Reading a nanobody's fit to a cupin-domain protein, one mutant at a time

An aspartate sits in a loop at the edge of this site, a negative charge among mostly small or nonpolar neighbours. Around it lie alanines, a valine, two tyrosines and a pair of prolines, so a binder here has one clear charge to answer and a good deal of greasy surface to cover. The target is the (S)-ureidoglycine aminohydrolase cupin domain-containing protein from Pseudonocardia, and the binder is a nanobody, a single antibody domain that makes contact mainly through three loops, CDR1, CDR2 and CDR3. Structures and outcomes alike are computed; nothing here has been tested at the bench.

Target sequence: MSQLLGNAFSAELDWKPKTPTLRTGARYLDSLTADTAVDVWGAEVGEYEGVTADEIFVVLEGKAEVTFHRTGETIVIGPGDIVRLFAGDTDTWRTIETIRKVSFYVPPVESGS
Starting nanobody: EVQLVESGGGQVETGGSLRLSCQASGSILRLNFVAWFRQRPGKEREFVATIAPKTSTTTYGSSVKGRFTISRDNAKSTVYLQMNSLKPEDTAVYYCYARRFSEDSWGQGTQVTVSS

In silico complex, binder last:
């Protein structure tokens, strides 16, 4: 078994429609333990809503605005940004330049919020 | 695409209990995330509870913690929401949500009505 899981920049994504006008895509790389996973993810230019999970991601390419609905906060993300998402929220992604990111799904933390 | 079917909604008096079920097509162990959300009248959809697909670690929204319990039965490909000590403010359409990688699905929802 190779210790090299893949290349986050060149991985071929399995693109599927998210809305009638934009696609998102993913390539699953490996699951190292229970409730953890690594994928490479992408989103085309456009706007869509999603649900947050427990995740850390690093943006490799692109630019987007992400608005978190519980707080109303908007962040702007681009290459090199590292973001921690927590389960229990929804968000709106406004992708300005096609996004490519590597995502690490992590065990949830208990939340009373 | 994962198909989700909720059931178990209905009308109940304050202080009562209901158990919601969400049956998923295929194995819930292949999902990255599974959760219950609800939409109260005139409000946005809000988080209720989630259970980790493999470890069964649970997380609850603050308004339901201590009263609601999420659980699962992998053999039946079903996620449950046990709702105890129900209050009128729990009146909502309850939705099951699941995600596998970048693909997500919502159920059609089940109405819960809690009378005074």
């Amino acid at each position: 078994m190779s210790q090299l899981l893949g290349n986050a920049f060149s991985a071929e994504l399995d693109w599927k429609p998210k809305t009638p006008t934009l696609r998102t895509g993913a390539r699953y790389l490996d699951s190292l333990t229970a409730d953890t996973a690594v994928d490479v993810w992408g989103a085309e230019v456009g706007e869509y809503e999603g649900v947050t999970a427990d995740e850390i991601f690093v943006v490799l390419e692109g630019k987007a605005e992400v608005t978190f609905h519980r707080t109303g906060e908007t962040i702007v993300i681009g290459p090199g940004d590292i973001v921690r998402l927590f389960a229990g929220d929804t968000d709106t992604w406004r992708t300005i330049e096609t996004i490519r990111k590597v995502s690490f799904y992590v065990p949830p933390v208990e939340s009373g919020s | 695409e994962v198909q989700l079917v909720e059931s178990g909604g209905g009308q109940v008096e304050t202080g009562g209990s209901l158990r919601l079920s969400c049956q998923a097509s295929g194995s819930i162990l292949r999902l990255n995330f599974v959760a219950w959300f609800r939409q109260r009248p005139g409000k946005e959809r809000e988080f209720v509870a989630t259970i980790a697909p493999k470890t069964s670690t649970t997380t609850y929204g603050s308004s339901v913690k201590g009263r609601f319990t999420i659980s699962r039965d992998n053999a039946k490909s079903t996620v449950y929401l046990q709702m105890n000590s129900l209050k009128p403010e729990d009146t909502a359409v309850y939705y099951c949500y699941a995600r596998r990688f970048s693909e997500d699905s919502w159920g059609q929802g089940t109405q819960v009505t809690v009378s005074s």

The aspartate is D35 of the target. In the starting model the binder's CDR2 residues K54 and T55 meet it, while A52 and T57 lie against the target's P108. F33 in CDR1 covers V51, A53 and A87 of the target, and Y97 in CDR3 also touches V51. At the far end of CDR3, E103 and D104 pair with the target's lysines K16 and K18. Residues are numbered along each chain as shown. This starting design is the first reference.

The first mutant carries F101L in CDR3, where the phenylalanine lies against the target's Y28. The modelled interaction is essentially unchanged, and the reference stays. L101 still covers Y28, probably because leucine is also nonpolar and large enough to do so.

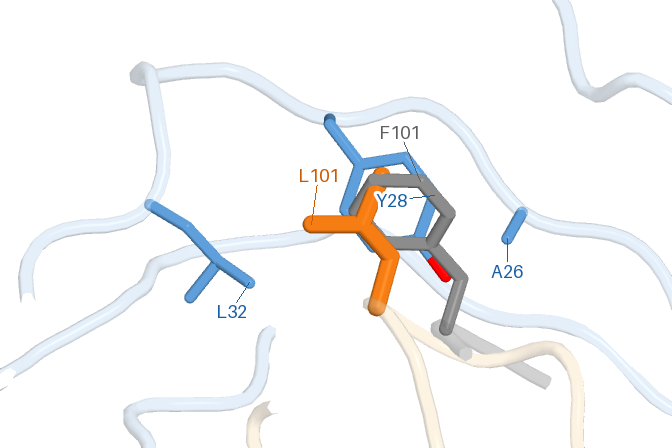
F101L beside the target's A26, Y28 and L32, with the old side chain gray, the new one orange and the target's residues blue. Only one of the repeated predictions is pictured each time, with dashes for its possible hydrogen bonds; the text counts only contacts that most of the models share.

The next mutant combines R30S in CDR1, T57I in CDR2 and F101L. R30 has no steady contact, T57 touches P108, and F101 touches Y28. The modelled interaction gets stronger, and this mutant becomes the reference. I57 stays on P108, L101 adds a backbone hydrogen bond to Y28, and T55 now reaches A34. The nonpolar isoleucine plausibly suits the proline better than threonine does, but the mutations arrive together; only F101L has been seen alone, with no effect.

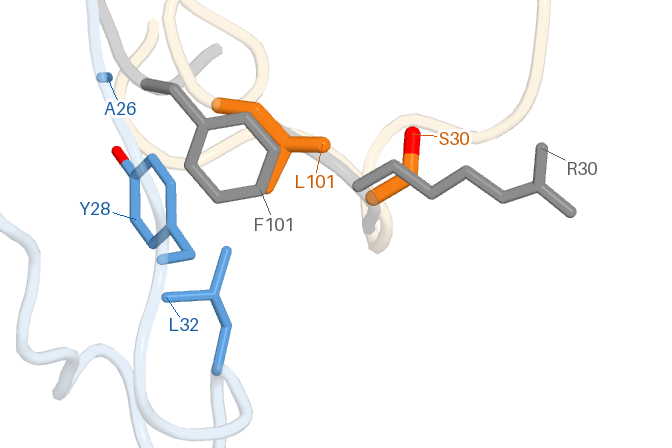
F101L and R30S near the target's A26, Y28 and L32.

Three mutations follow: T55I, I57L and L101Y. In the reference T55 touches A34 and hydrogen-bonds to D35 through both backbone and side chain, I57 covers P108, and L101 holds Y28. The modelled interaction gets weaker, so the reference is kept. Y101 gains A37, Y105 and a hydrogen bond to S31, and L57 keeps P108, but I55 has no steady contact and the binder shifts. A likely cost is the lost hydrogen bonding at D35, which isoleucine's side chain cannot supply.

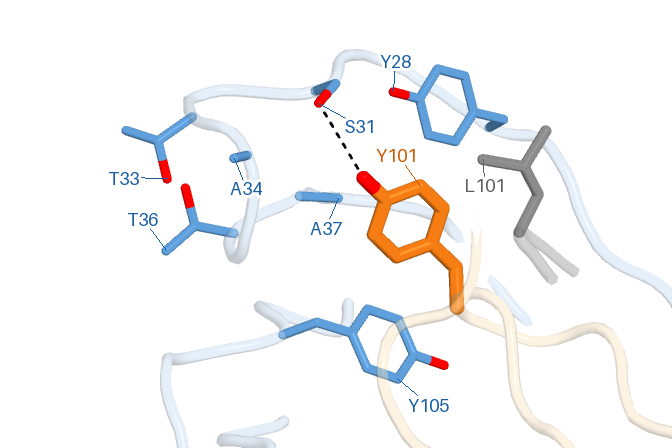
L101Y with the target's Y28, S31, T33, A34, T36, A37 and Y105, the old binder laid onto the new pose.

Now A52N, K54W and E103R are tried together. A52 touches P108; K54 contacts L32 and D35, with hydrogen bonds to both; E103 forms a salt bridge with K16. The modelled interaction becomes much weaker, and the reference stands. The model gives no dependable placement, so new contacts cannot be read. One plausible problem is charge: R103 would face a lysine, and W54 brings no positive charge to D35.

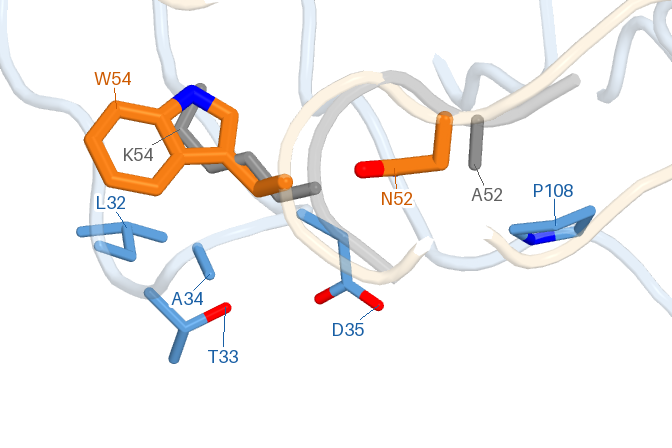
K54W and A52N around the target's L32, T33, A34, D35 and P108.

The mutant with T50S, I57K and Y97R changes one residue without steady contact, T50, and two nonpolar contacts: I57 on P108 and Y97 on V51. Again the modelled interaction is much weaker, and the reference does not move. The placement is unreliable here too. Putting charged side chains where nonpolar ones met proline and valine is a reasonable suspect, though the three mutations cannot be separated.

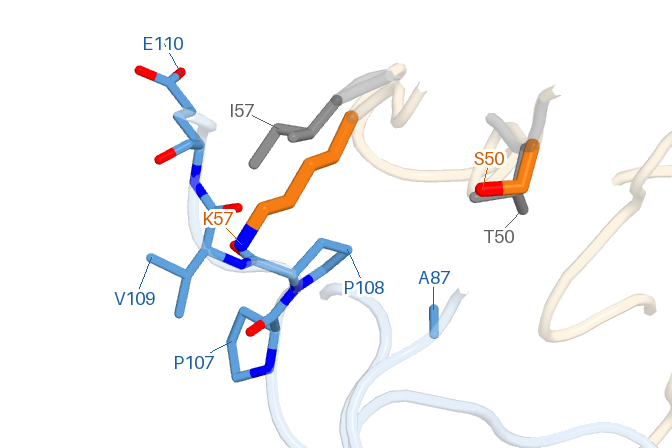
I57K and T50S near the target's A87, P107, P108, V109 and E110, the mutant laid onto the earlier design's pose.

Y97L alone tests the CDR3 residue that rests on V51. The modelled interaction holds level, and the reference is retained. L97 still covers V51, as a nonpolar side chain should. Elsewhere contacts trade places: N32 and R99 reach Y105 and S102 bonds to D39, while L101 loses its backbone bond to Y28 and D104 its salt bridge with K18.

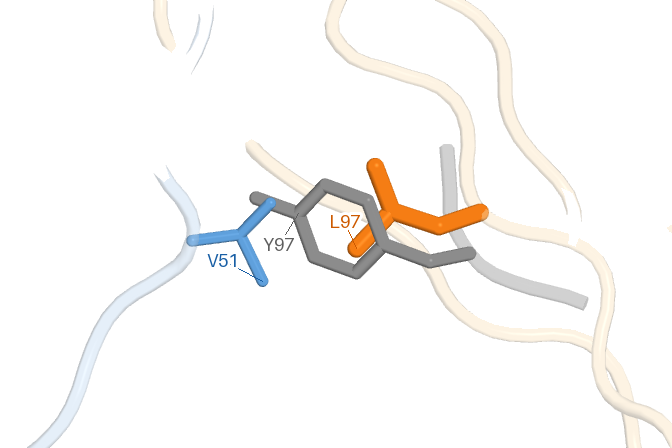
Y97L against the target's V51.

E103D is another single mutation, at the CDR3 glutamate that pairs with K16. There is no real change in the modelled interaction, and the reference remains. D103 keeps the salt bridge, presumably because the negative charge survives the shorter side chain.

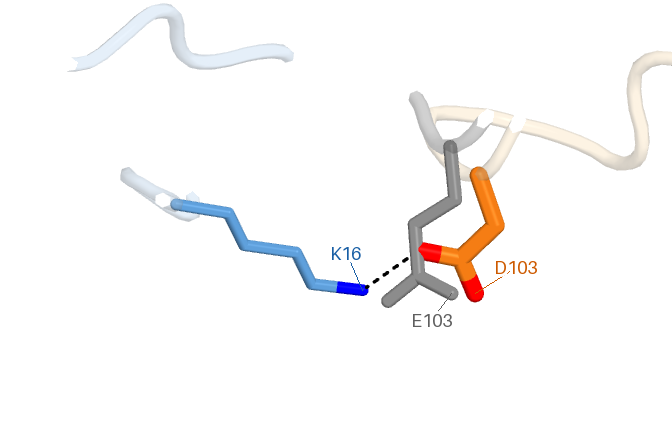
E103D facing the target's K16.

N32D in CDR1 and D104Y in CDR3 come next as a pair. N32 only grazes Y28, while D104 forms a salt bridge with K18. The modelled interaction drops sharply, leaving the reference in place. No trustworthy placement emerges. Tyrosine cannot replace the lost negative charge, but Y97L also loses that salt bridge without harm, so the contacts do not explain so large a fall.

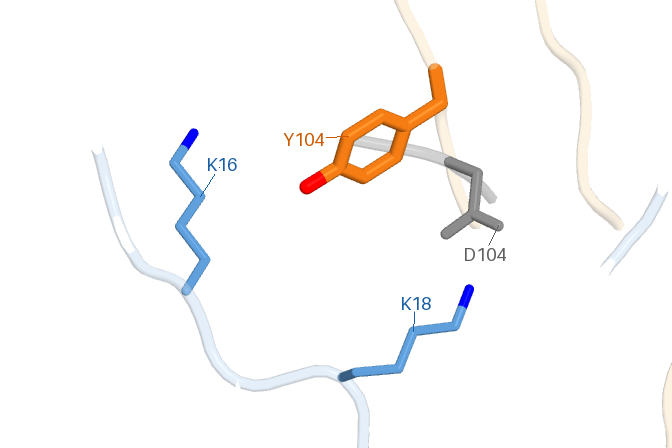
D104Y near the target's K16 and K18.

A52I, L101H and S102F are combined in the following mutant. A52 touches P108, L101 holds Y28, and S102 lies on A26. The modelled interaction weakens, and the reference is unchanged. I52 keeps P108, H101 adds A37 and a backbone bond to Y105, and F102 adds D39. Yet the binder shifts, and the backbone hydrogen bonds from K54 and T55 to D35 disappear, which may outweigh the gains.

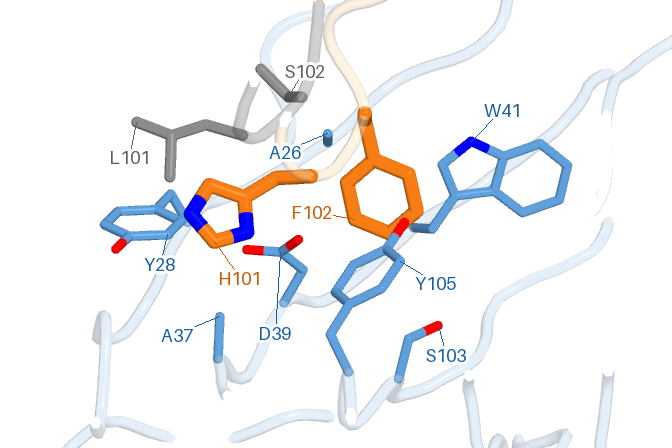
L101H and S102F among the target's A26, Y28, A37, D39, W41, S103 and Y105, the old binder laid onto the new pose.

Another triple mutant carries F33W, K54L and S102Y. F33 covers A53 and A87, K54 serves L32 and D35, and S102 touches A26. The modelled interaction is much weaker, so the reference holds. W33 meets V51 and A87, Y102 stays on A26, and L54 turns to A34. T55 also loses its bonds to D35. Uncharged leucine leaves the aspartate without a partner, a likely part of the loss.

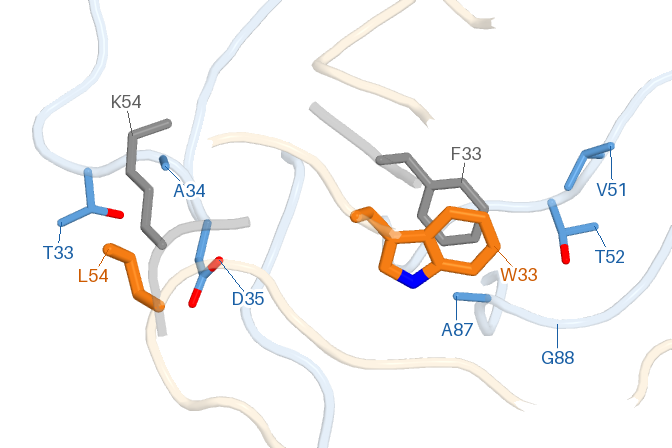
F33W and K54L with the target's T33, A34, D35, V51, T52, A87 and G88.

K54R and S56G both fall in CDR2. K54 again contacts L32 and D35, with hydrogen bonds to both, and S56 has no steady contact. The modelled interaction gets stronger, and this mutant becomes the new reference. R54 forms a salt bridge with D35 and touches A34; R99 reaches A53 and L101 reaches Y105. T55 gives up its bonds to D35, so the arginine's charge pairing probably compensates, although S56G may contribute.

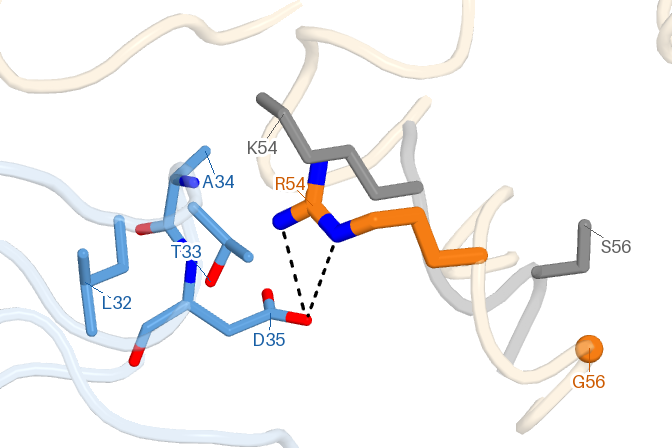
K54R and S56G by the target's L32, T33, A34 and D35.

L31I in CDR1 and I57Q in CDR2 are tested on this new reference. L31 has only a slight contact with A34, while I57 covers P108 and E110. The modelled interaction becomes far weaker, and the reference stays put. Q57 scarcely meets P108, and contacts from A52, R99 and L101 to P108, A53 and Y105 are lost as well. Glutamine's polar end is probably a poorer match for proline.

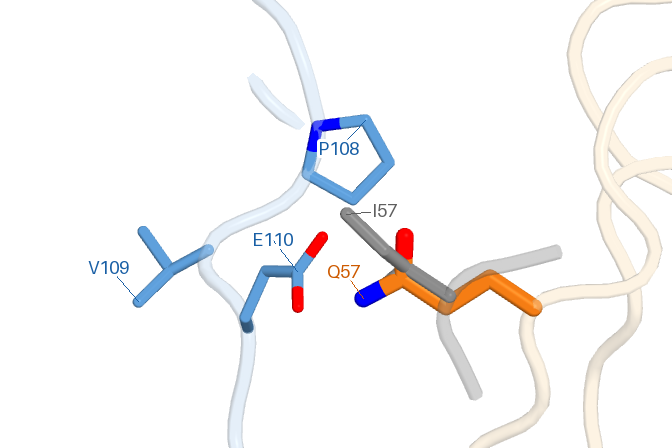
I57Q beside the target's P108, V109 and E110.

A52P, T55H and I57V alter three CDR2 positions. A52 touches P108, T55 makes only faint contact there, and I57 spans P108 and E110. The result is a much weaker modelled interaction, and the reference is kept. P52 just grazes D35, H55 moves onto A34, and V57 holds P108 but not E110. Valine's smaller size may explain that last loss; the binder also shifts, and R99 and L101 lose A53 and Y105.

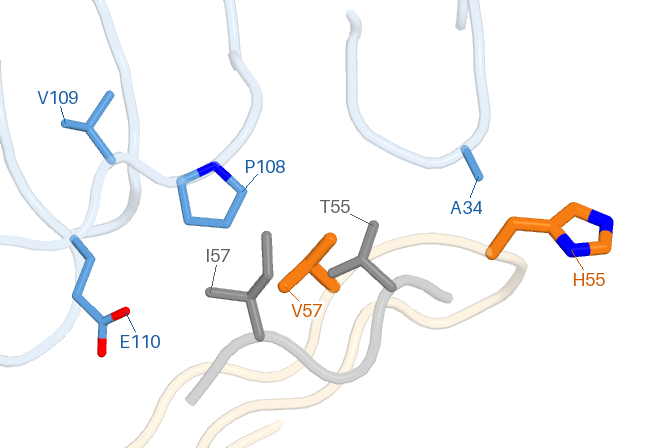
I57V and T55H near the target's A34, P108, V109 and E110.

The next set is L31W, T50H and S102N. L31 and T50 have slight contacts with A34 and G88, and S102 makes a backbone hydrogen bond to Y105. The modelled interaction falls far, and the reference survives. H50 reaches P108, N102 bonds to the backbone of D14, and T55 regains D35. Against this, the binder shifts and contacts with E110, A53 and Y105 vanish. The contacts do not show which mutation matters most.

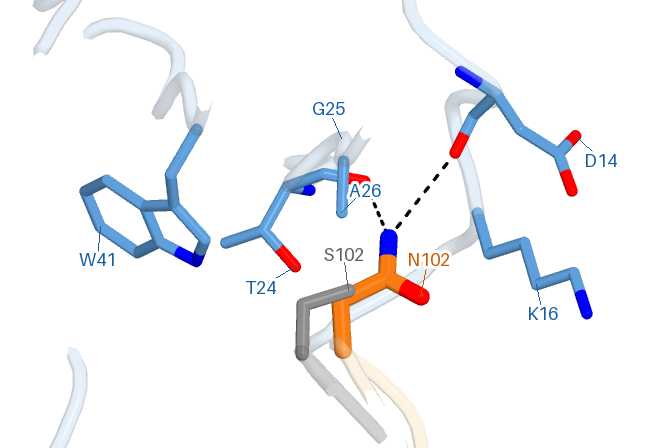
S102N near the target's D14, K16, T24, G25, A26 and W41, the old binder laid onto the new pose.

F33I and S102G pair a CDR1 change with a CDR3 change. F33 covers V51, A53 and A87, and S102 has its backbone bond to Y105. The modelled interaction is again much weaker, and the reference carries on. No reliable placement is available. Isoleucine lacks phenylalanine's broad aromatic face, a possible cause, but S102G cannot be excluded.

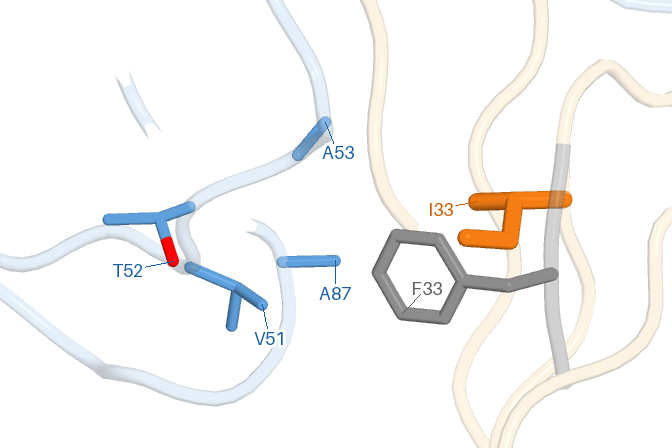
F33I against the target's V51, T52, A53 and A87.

P53G changes a CDR2 residue that has no steady contact with the target. The modelled interaction becomes much stronger, and the mutant is adopted as the reference. G53 touches nothing steadily either, but F37 now meets G88 and S102 hydrogen-bonds to Y28. Glycine is smaller than proline and may let the loop settle better, though the contacts alone do not prove it.

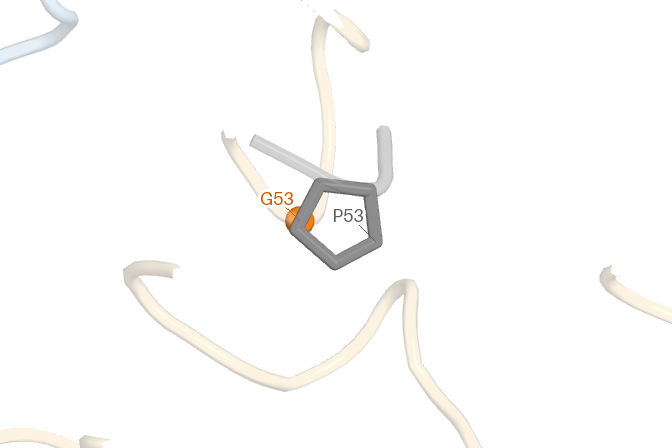
P53G in CDR2, where no target residue is close enough to be drawn.

This last mutant is the overall best, predicted to bind much more strongly than the starting design. It carries R30S, P53G, K54R, S56G, T57I and F101L.

Final nanobody: EVQLVESGGGQVETGGSLRLSCQASGSILSLNFVAWFRQRPGKEREFVATIAGRTGITTYGSSVKGRFTISRDNAKSTVYLQMNSLKPEDTAVYYCYARRLSEDSWGQGTQVTVSS

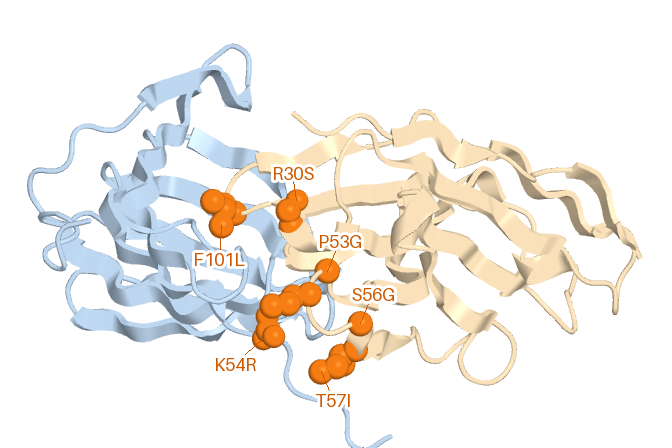
The whole final complex, target pale blue and binder pale orange, with the side chains that differ from the start shown as orange spheres.

What the predictions favor is a nonpolar binder with one well-placed positive charge. At position 54, arginine pairs with D35; leucine and tryptophan there appear only in much weaker mutants. Position 57 favors isoleucine on P108 and E110, while lysine, glutamine, valine and leucine all occur in weaker combinations. Phenylalanine at 33 covers the A53 and A87 patch, and neither tryptophan nor isoleucine arrives in a successful mutant. Position 97 needs a nonpolar face for V51: tyrosine and leucine do equally well, and arginine is a risk. At 101, leucine or phenylalanine serves Y28 equally well, whereas tyrosine and histidine come with losses. Small residues look safest at 52 and 102, alanine and serine respectively, though every alternative was tried in company. An acid at 103 suits K16, but the final model lists no salt bridge to K16 or K18, so those pairings look less essential than D35. The clearest single gain is glycine at 53, a reminder that a residue touching nothing can still govern how its loop fits. The things to avoid are charge or polarity against P108 and V51, and leaving D35 unanswered.